# Mutating a nanobody against an ArsR-family regulator

The target was a bacterial transcriptional regulator of the ArsR family: MLKDYEIERLSYLFKILGDPTRIKILSILDKKELCVNDIADKLNISVSAVSHQLNNLKVAKLVKSRRDGKNIYYTLDDDHVEKLFENALEHIRHG

The binder was a nanobody, which began as: QVQLVESGGGLVQAGGSLRLSCGASGTISNIQDMGWYRQASGKQRELVASIFDNGLEVYADSVKGRFTISRDNAKNTVYLQMNSLKPEDTAVYYCKADIARGPRTDSYWGQGTQVTVSS

Modelled complex:
């Protein structure tokens, strides 16, 4: 039986995932660690837009960060996030 | 030790087409993405198009609909099909590859190939 807080958390998670830019960011972080500037350059979007999206993803626990000197590096939060993305992708390609 | 070699540049009239190729050679494992950047005289180098190991393609707004990037992973080669060329596309085009070296990524650049579009 799903609890109410689990329904709310799951709904929020899918809402956050329902954005093309956030999907692109997650896709290039798959098995990779990148700073904001790298993500911005690779996706050809502004640093401020990337920073904003990473904050949304971090609040949703889809990415995590670590500080290394002046730079903050991001990865997918855990293996479950990686599997979620891969399963969703497989689903849309299959059917 | 990775070397990138561009080819396919040249002189073409406006409205014409060119296809750039970039082959990667050397100790190659785990190319994350490959792409094309260009630098016009007196301007900063800018992204033209890139393609990731997962198939994601990224294009500059100025080339969308006209340029198409593709990748042959077996040959470690990236191609840029440039259609409907404009004088504004005149630049030196550089190939770039980002390669995973364990927890870090190393970037490699080609020497560049000149594309000149005359009116």
């Amino acid at each position: 039986m799903l609890k109410d807080y689990e329904i709310e958390r799951l709904s929020y998670l899918f809402k956050i995932l329902g954005d093309p830019t956030r999907i692109k960011i997650l896709s290039i972080l798959d098995k990779k660690e990148l700073c904001v500037n790298d993500i911005a350059d690779k996706l050809n979007i502004s640093v401020s837009a990337v920073s904003h999206q990473l904050n949304n993803l971090k609040v949703a626990k889809l990415v995590k960060s670590r500080r290394d000197g002046k730079n903050i590096y991001y990865t997918l939060d855990d293996d479950h996030v990686e599997k979620l993305f891969e399963n969703a992708l497989e689903h849309i390609r299959h059917g | 030790q990775v070397q990138l070699v561009e080819s396919g540049g040249g002189l073409v009239q406006a409205g014409g087409s060119l296809r750039l190729s970039c082959g990667a050679s050397g100790t190659i494992s785990n190319i994350q993405d490959m792409g094309w950047y260009r630098q016009a005289s007196g301007k900063q180098r800018e992204l033209v198009a890139s393609i990731f190991d997962n198939g994601l393609e990224v294009y500059a707004d100025s080339v969308k609909g006209r340029f198409t990037i593709s990748r042959d992973n077996a040959k470690n080669t990236v191609y840029l099909q440039m259609n409907s060329l404009k004088p504004e596309d005149t630049a030196v085009y550089y190939c770039k590859a980002d390669i995973a070296r364990g927890p870090r990524t190393d970037s490699y650049w080609g020497q560049g190939t000149q594309v000149t579009v005359s009116s």

The site included helical stretches of the target at Lys24–Ile28 and Asp41–Leu43, with the neighboring loops. From the binder's CDR2, Phe52 packed on target Ile28 and Lys42, Leu56 on Lys24, and Val58 on Leu43, while Asn54 hydrogen-bonded to Ser27 and its backbone. Binder Asp33 and Asp98 formed salt bridges with target Lys42, and Asp53 with Lys32. Binder Gln32 also rested on that Lys32, and framework Leu47 on target Asn44.

All structures and binding effects here were computed by a prediction model, not measured. Numbering runs sequentially along each chain, without an antibody scheme, and every mutation was in the binder.

## Trial 1: Leu56Ile

Leu56Ile gave a poorer predicted binder than the start. Leucine had lain against target Lys24, and with isoleucine the model found no reliable pose. Both are hydrophobic, so branching closer to the backbone may have spoiled the fit.

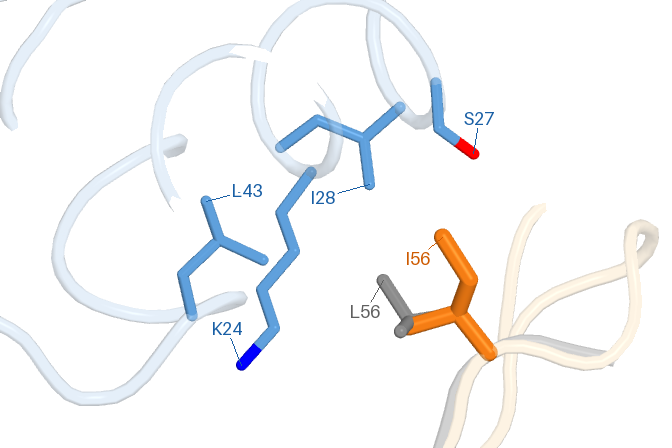
Leu56Ile near target Lys24, Ser27, Ile28 and Leu43, with the old side chain gray, the new one orange and target residues blue. In every panel, a dashed line is a polar contact in that particular model; the discussion ignores those that don't recur across predictions.

## Trial 2: Gln32Lys + Phe52Tyr

Gln32Lys + Phe52Tyr underperformed in silico and left the docking uncertain. The new CDR1 lysine may have been repelled by target Lys32, or the tyrosine hydroxyl may have sat badly against Ile28 and Lys42. Neither mutation was tested alone.

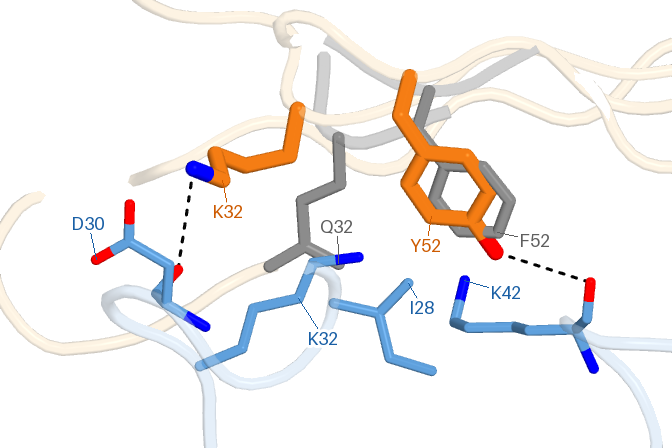
Gln32Lys + Phe52Tyr with target Ile28, Asp30, Lys32 and Lys42.

## Trial 3: Phe52Trp

Phe52Trp was predicted to impair binding. No dependable arrangement replaced phenylalanine's packing on target Ile28 and Lys42, perhaps because the indole was too bulky for that space.

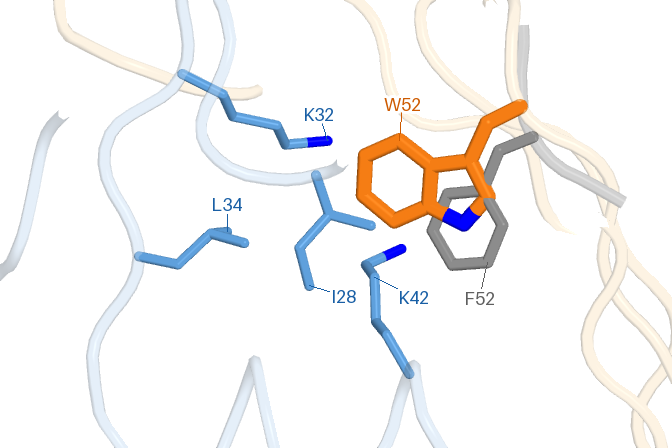
Phe52Trp among target Ile28, Lys32, Leu34 and Lys42.

## Trial 4: Pro103Arg

Pro103Arg outperformed the start in silico and became the running best. This CDR3 proline had made no stable contact, and the arginine came near target Arg66, a like charge that hardly explained the gain. Framework Tyr37, however, acquired a hydrogen bond to target Asp41. Removing proline's backbone constraint may have let the binder settle differently.

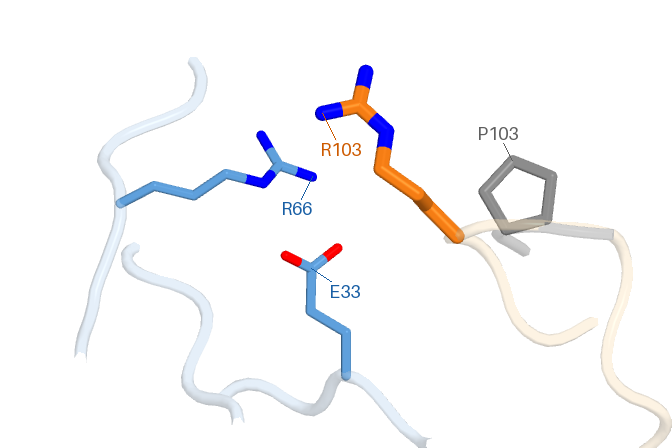
Pro103Arg beside target Glu33 and Arg66.

## Trial 5: Gln32Glu

With Gln32Glu, predicted binding was essentially unchanged, and the mutation was not kept. Glutamate packed on target Lys32 as glutamine had, without forming the salt bridge its charge might suggest. The bond from binder Tyr37 to target Asp41 was lost.

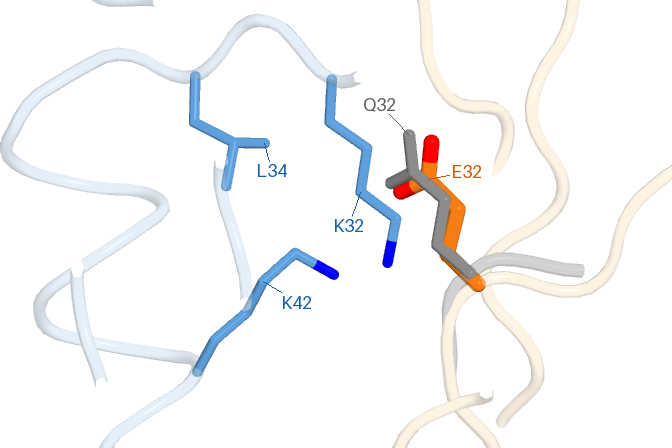
Gln32Glu with target Lys32, Leu34 and Lys42.

## Trial 6: Phe52Leu

Phe52Leu was level with the running best by the score and was not adopted. Leucine only grazed target Ile28, Lys42 and Leu43. Binder Gln32, Tyr37 and Asp98 also lost their respective contacts with Lys32, Asp41 and Lys42. A smaller hydrophobe thus seemed tolerable, though the thinner interface did not explain the tie.

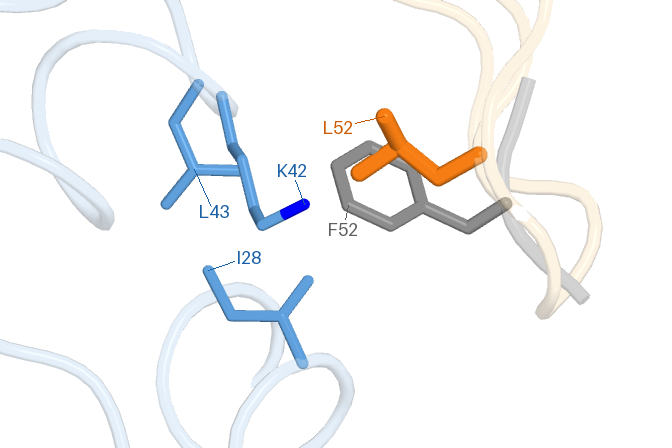
Phe52Leu against target Ile28, Lys42 and Leu43.

## Trial 7: Phe52Glu

Phe52Glu made a far poorer predicted binder, which could not be placed with confidence. Despite the nearby target lysines, this position apparently needed a nonpolar surface for Ile28 and the hydrocarbon stem of Lys42.

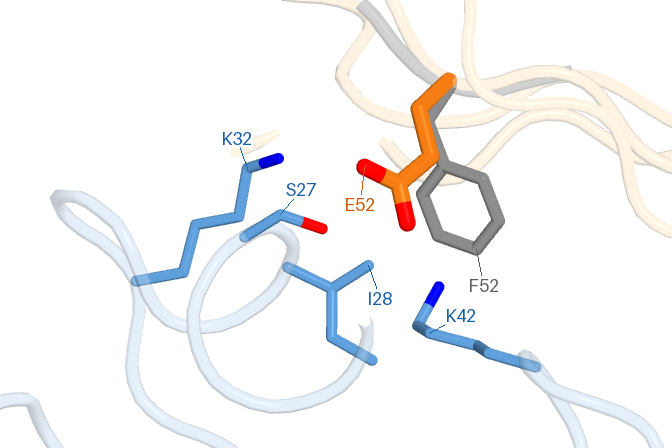
Phe52Glu, overlaid on the earlier design's pose, with target Ser27, Ile28, Lys32 and Lys42.

## Trial 8: Tyr59Ile + Arg103Lys

Tyr59Ile + Arg103Lys performed about as well in silico as the running best, which stayed in place. Position 59 in CDR2 lost its faint touch on target Asn44, while Lys103 brushed Glu33 instead of approaching Arg66. Both positions appeared peripheral in this pose, although opposing effects could have canceled.

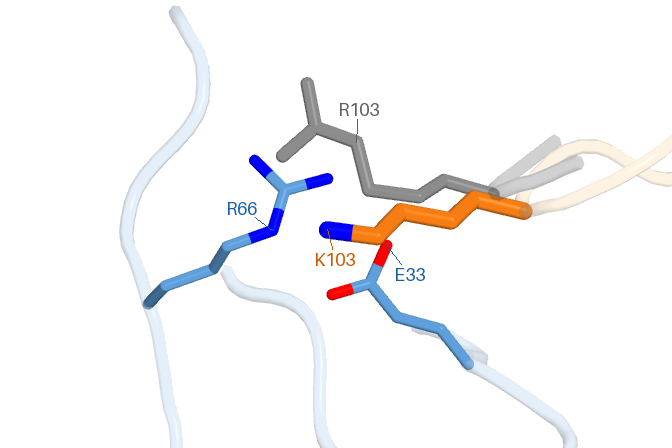
Arg103Lys beside target Glu33 and Arg66.

## Trial 9: Asp33Ala

Asp33Ala was predicted to impair binding severely. It removed a CDR1 salt bridge to target Lys42, and no credible pose remained. Binder Asp98, which had paired with the same lysine, apparently could not compensate.

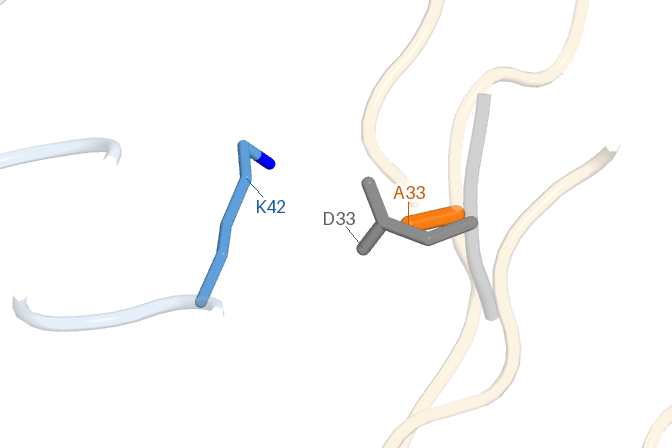
Asp33Ala opposite target Lys42.

## Trial 10: Phe52Leu + Val58Ser

Phe52Leu + Val58Ser was greatly inferior by the score, with the complex poorly defined. Since Leu52 alone had been neutral, the damage pointed to Ser58, at least alongside that leucine. A small polar side chain probably could not replace valine's packing on target Leu43.

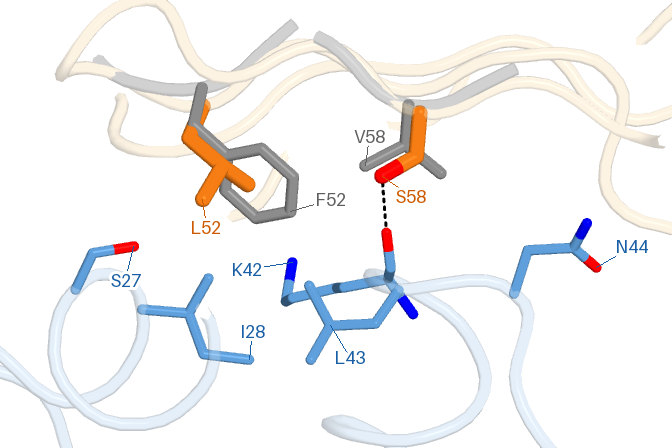
Phe52Leu + Val58Ser with target Ser27, Ile28, Lys42, Leu43 and Asn44.

## Trial 11: Leu56Val + Val58Ile

Leu56Val + Val58Ile underperformed badly in silico and yielded no trustworthy pose. The pair shortened the side chain on target Lys24 and enlarged the one on Leu43. Either could have been responsible, but staying hydrophobic was not enough.

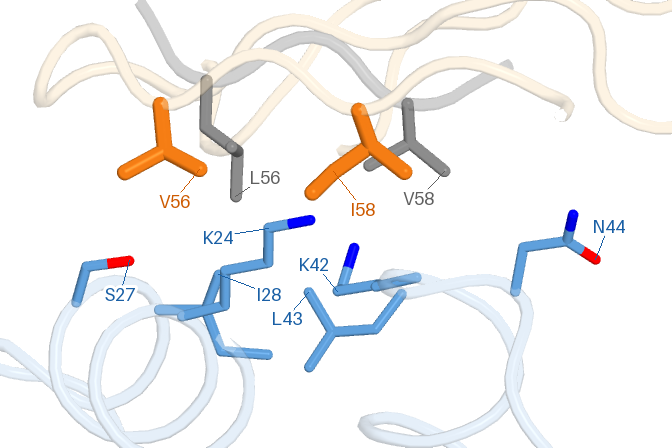
Leu56Val + Val58Ile with target Lys24, Ser27, Ile28, Lys42, Leu43 and Asn44.

## Trial 12: Arg103Trp

Arg103Trp was a much poorer predicted binder. It removed the like charge near target Arg66, yet the docking became unreliable. Arginine and lysine had both been accommodated, so this polar edge may have suited a flexible chain better than a bulky ring.

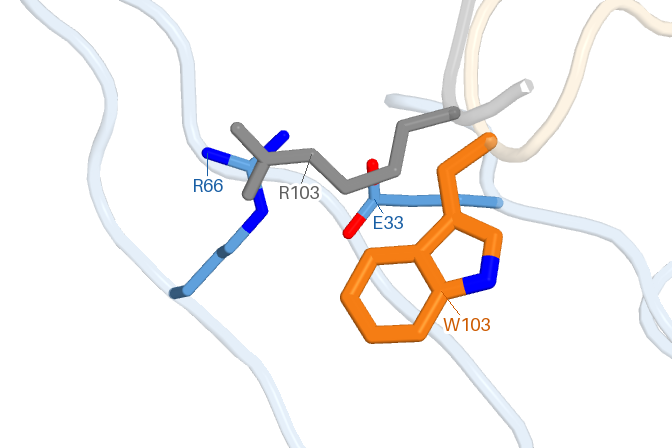
Arg103Trp, overlaid on the earlier design's pose, near target Glu33 and Arg66.

## Trial 13: Leu56Ile

Leu56Ile, now in the Arg103 background, was predicted to impair binding greatly. Again no convincing pose replaced the one with leucine on target Lys24. With the valine-containing pair, this suggested that position 56 disfavored β-branching.

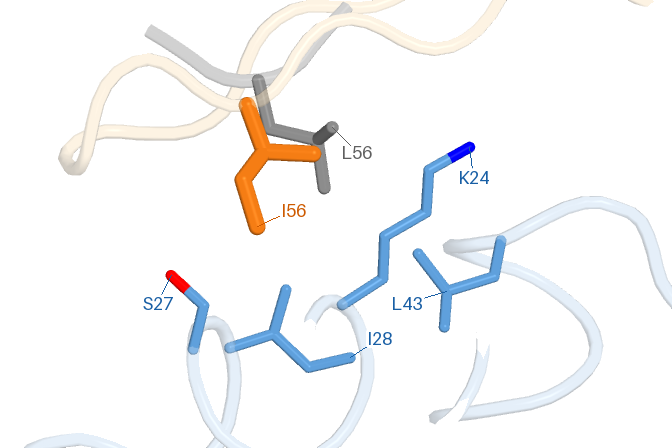
Leu56Ile in the Arg103 background, near target Lys24, Ser27, Ile28 and Leu43.

## Trial 14: Gln32Phe + Thr105Ser

Gln32Phe + Thr105Ser was superior by the score and became the running best. Where glutamine had packed only on target Lys32, phenylalanine also reached Ile28 and Lys42. Position 105 in CDR3 made no lasting contact before or after. Broader nonpolar packing was a plausible cause, but the serine's contribution was not separated.

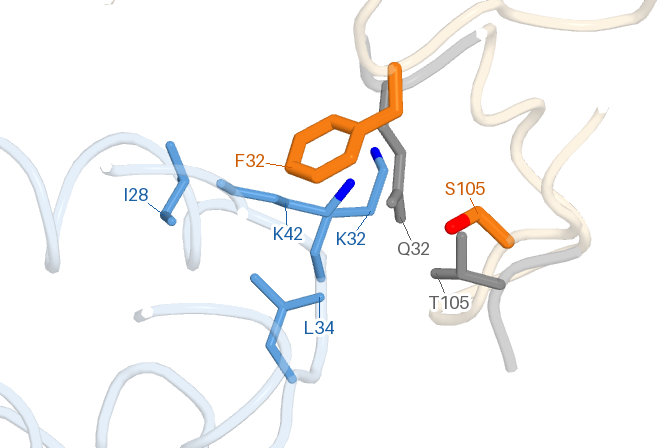
Gln32Phe + Thr105Ser with target Ile28, Lys32, Leu34 and Lys42.

## Trial 15: Asn30Gly

Asn30Gly was predicted to improve binding and was carried forward. Neither residue at this CDR1 position held a contact with the target. Elsewhere, binder Tyr37 gained packing on Asp41, and Asp53 recovered its salt bridge to Lys32, which had lapsed along the way. Binder Phe32 withdrew from Ile28 and Lys42. Glycine's backbone freedom may have allowed this rearrangement.

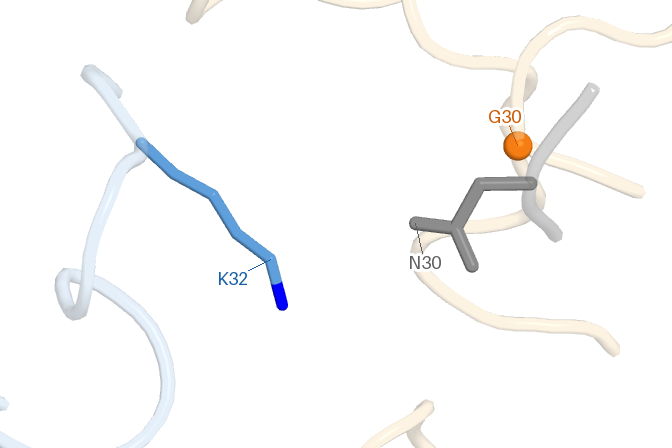
Asn30Gly with target Lys32.

## Trial 16: Ser50Arg + Asn54Asp

Ser50Arg + Asn54Asp was far inferior by the score, and no pose was well supported. Ser50 had just brushed target Lys42, so arginine could have brought crowding and repulsion. Aspartate lacks the amide donor that Asn54 may have used in bonding to target Ser27. The two effects could not be disentangled.

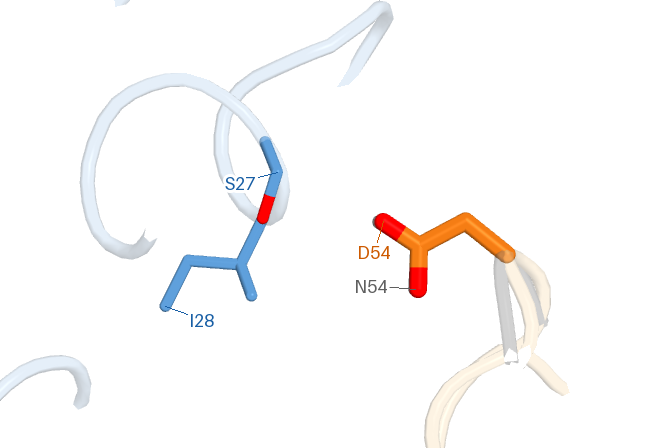
Asn54Asp, overlaid on the earlier design's pose, with target Ser27 and Ile28.

## Trial 17: Phe32Ser

Phe32Ser underperformed the running best in silico. Serine hydrogen-bonded to target Lys32, where the ring had packed against it. Covering the lysine was apparently worth more than that polar bond, which supported a role for phenylalanine in the earlier paired gain.

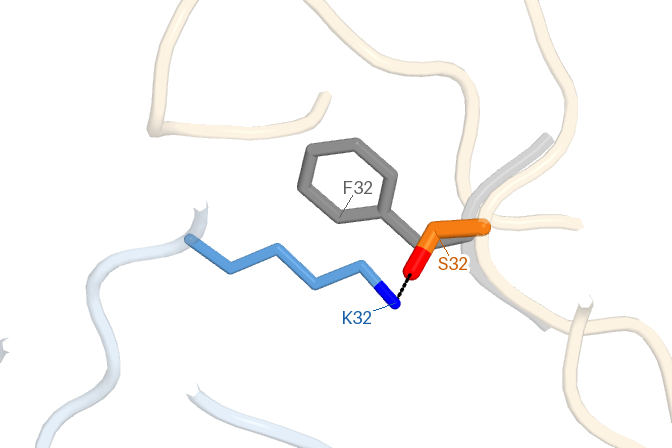
Phe32Ser next to target Lys32.

## Trial 18: Asp53Val

Asp53Val produced a far poorer predicted binder. The salt bridge to target Lys32 vanished, and valine found no consistent partner. Binder Asp33 picked up that lysine and Tyr59 gained a backbone hydrogen bond to target Asn44, but binder Lys96 lost a salt bridge to Asp41. The reshuffled contacts apparently could not replace the acid at 53.

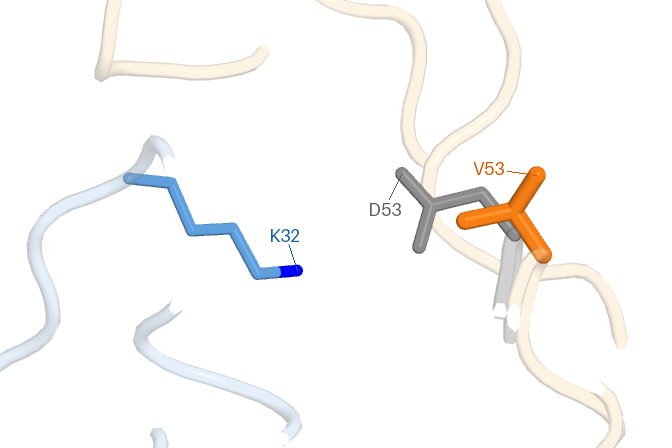
Asp53Val opposite target Lys32.

## The resulting design

The best design overall carried Asn30Gly + Gln32Phe + Pro103Arg + Thr105Ser: QVQLVESGGGLVQAGGSLRLSCGASGTISGIFDMGWYRQASGKQRELVASIFDNGLEVYADSVKGRFTISRDNAKNTVYLQMNSLKPEDTAVYYCKADIARGRRSDSYWGQGTQVTVSS

It was a far better predicted binder than the start, although its modeled interface was only moderately confident. The original CDR2 contacts were present, and binder Tyr37 and Lys96 engaged target Asp41. Arg103 now packed on target Lys31 and Lys32 and shared a backbone hydrogen bond with Glu33. Binder Arg104 formed salt bridges with Glu33 and Asp68 and packed on Tyr73, despite lying near Arg66.

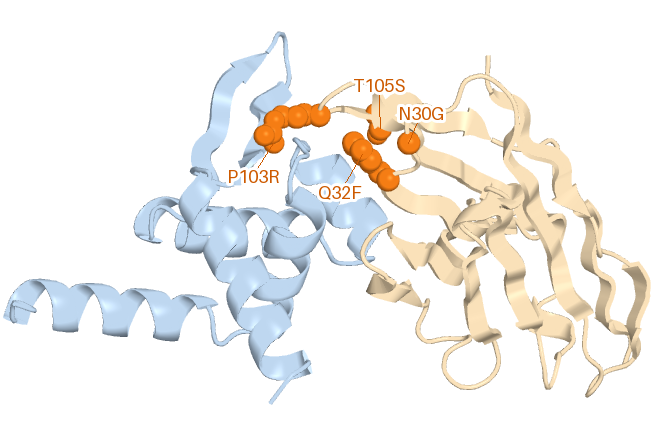
The whole final complex, with the target pale blue, the binder pale orange and side chains differing from the start as orange spheres.

## What the predictions favored

The predictions favored a closely fitted nonpolar CDR2 surface flanked by acids for the target's lysines. That meant binder Phe52 on Ile28 and Lys42 (leucine was tolerated), Leu56 on Lys24 and Val58 on Leu43, with Asp33 facing Lys42 and Asp53 facing Lys32. At the edges, they favored an aromatic ring at binder position 32, glycine at 30, and arginine or perhaps lysine at 103. Binder Asn54 on Ser27, Asp98 on Lys42, and Tyr37, Lys96 and Arg104 on the target's acids completed the modeled interface, though none was mutated alone.

The changes to avoid, by these predictions, were removing the acid at 33 or 53, tryptophan or glutamate at 52, β-branching at 56, serine at 32 and tryptophan at 103. Lys32, Arg50, Tyr52, Asp54, Ser58 and Ile58 in the binder were also suspect, but appeared only in pairs of mutations.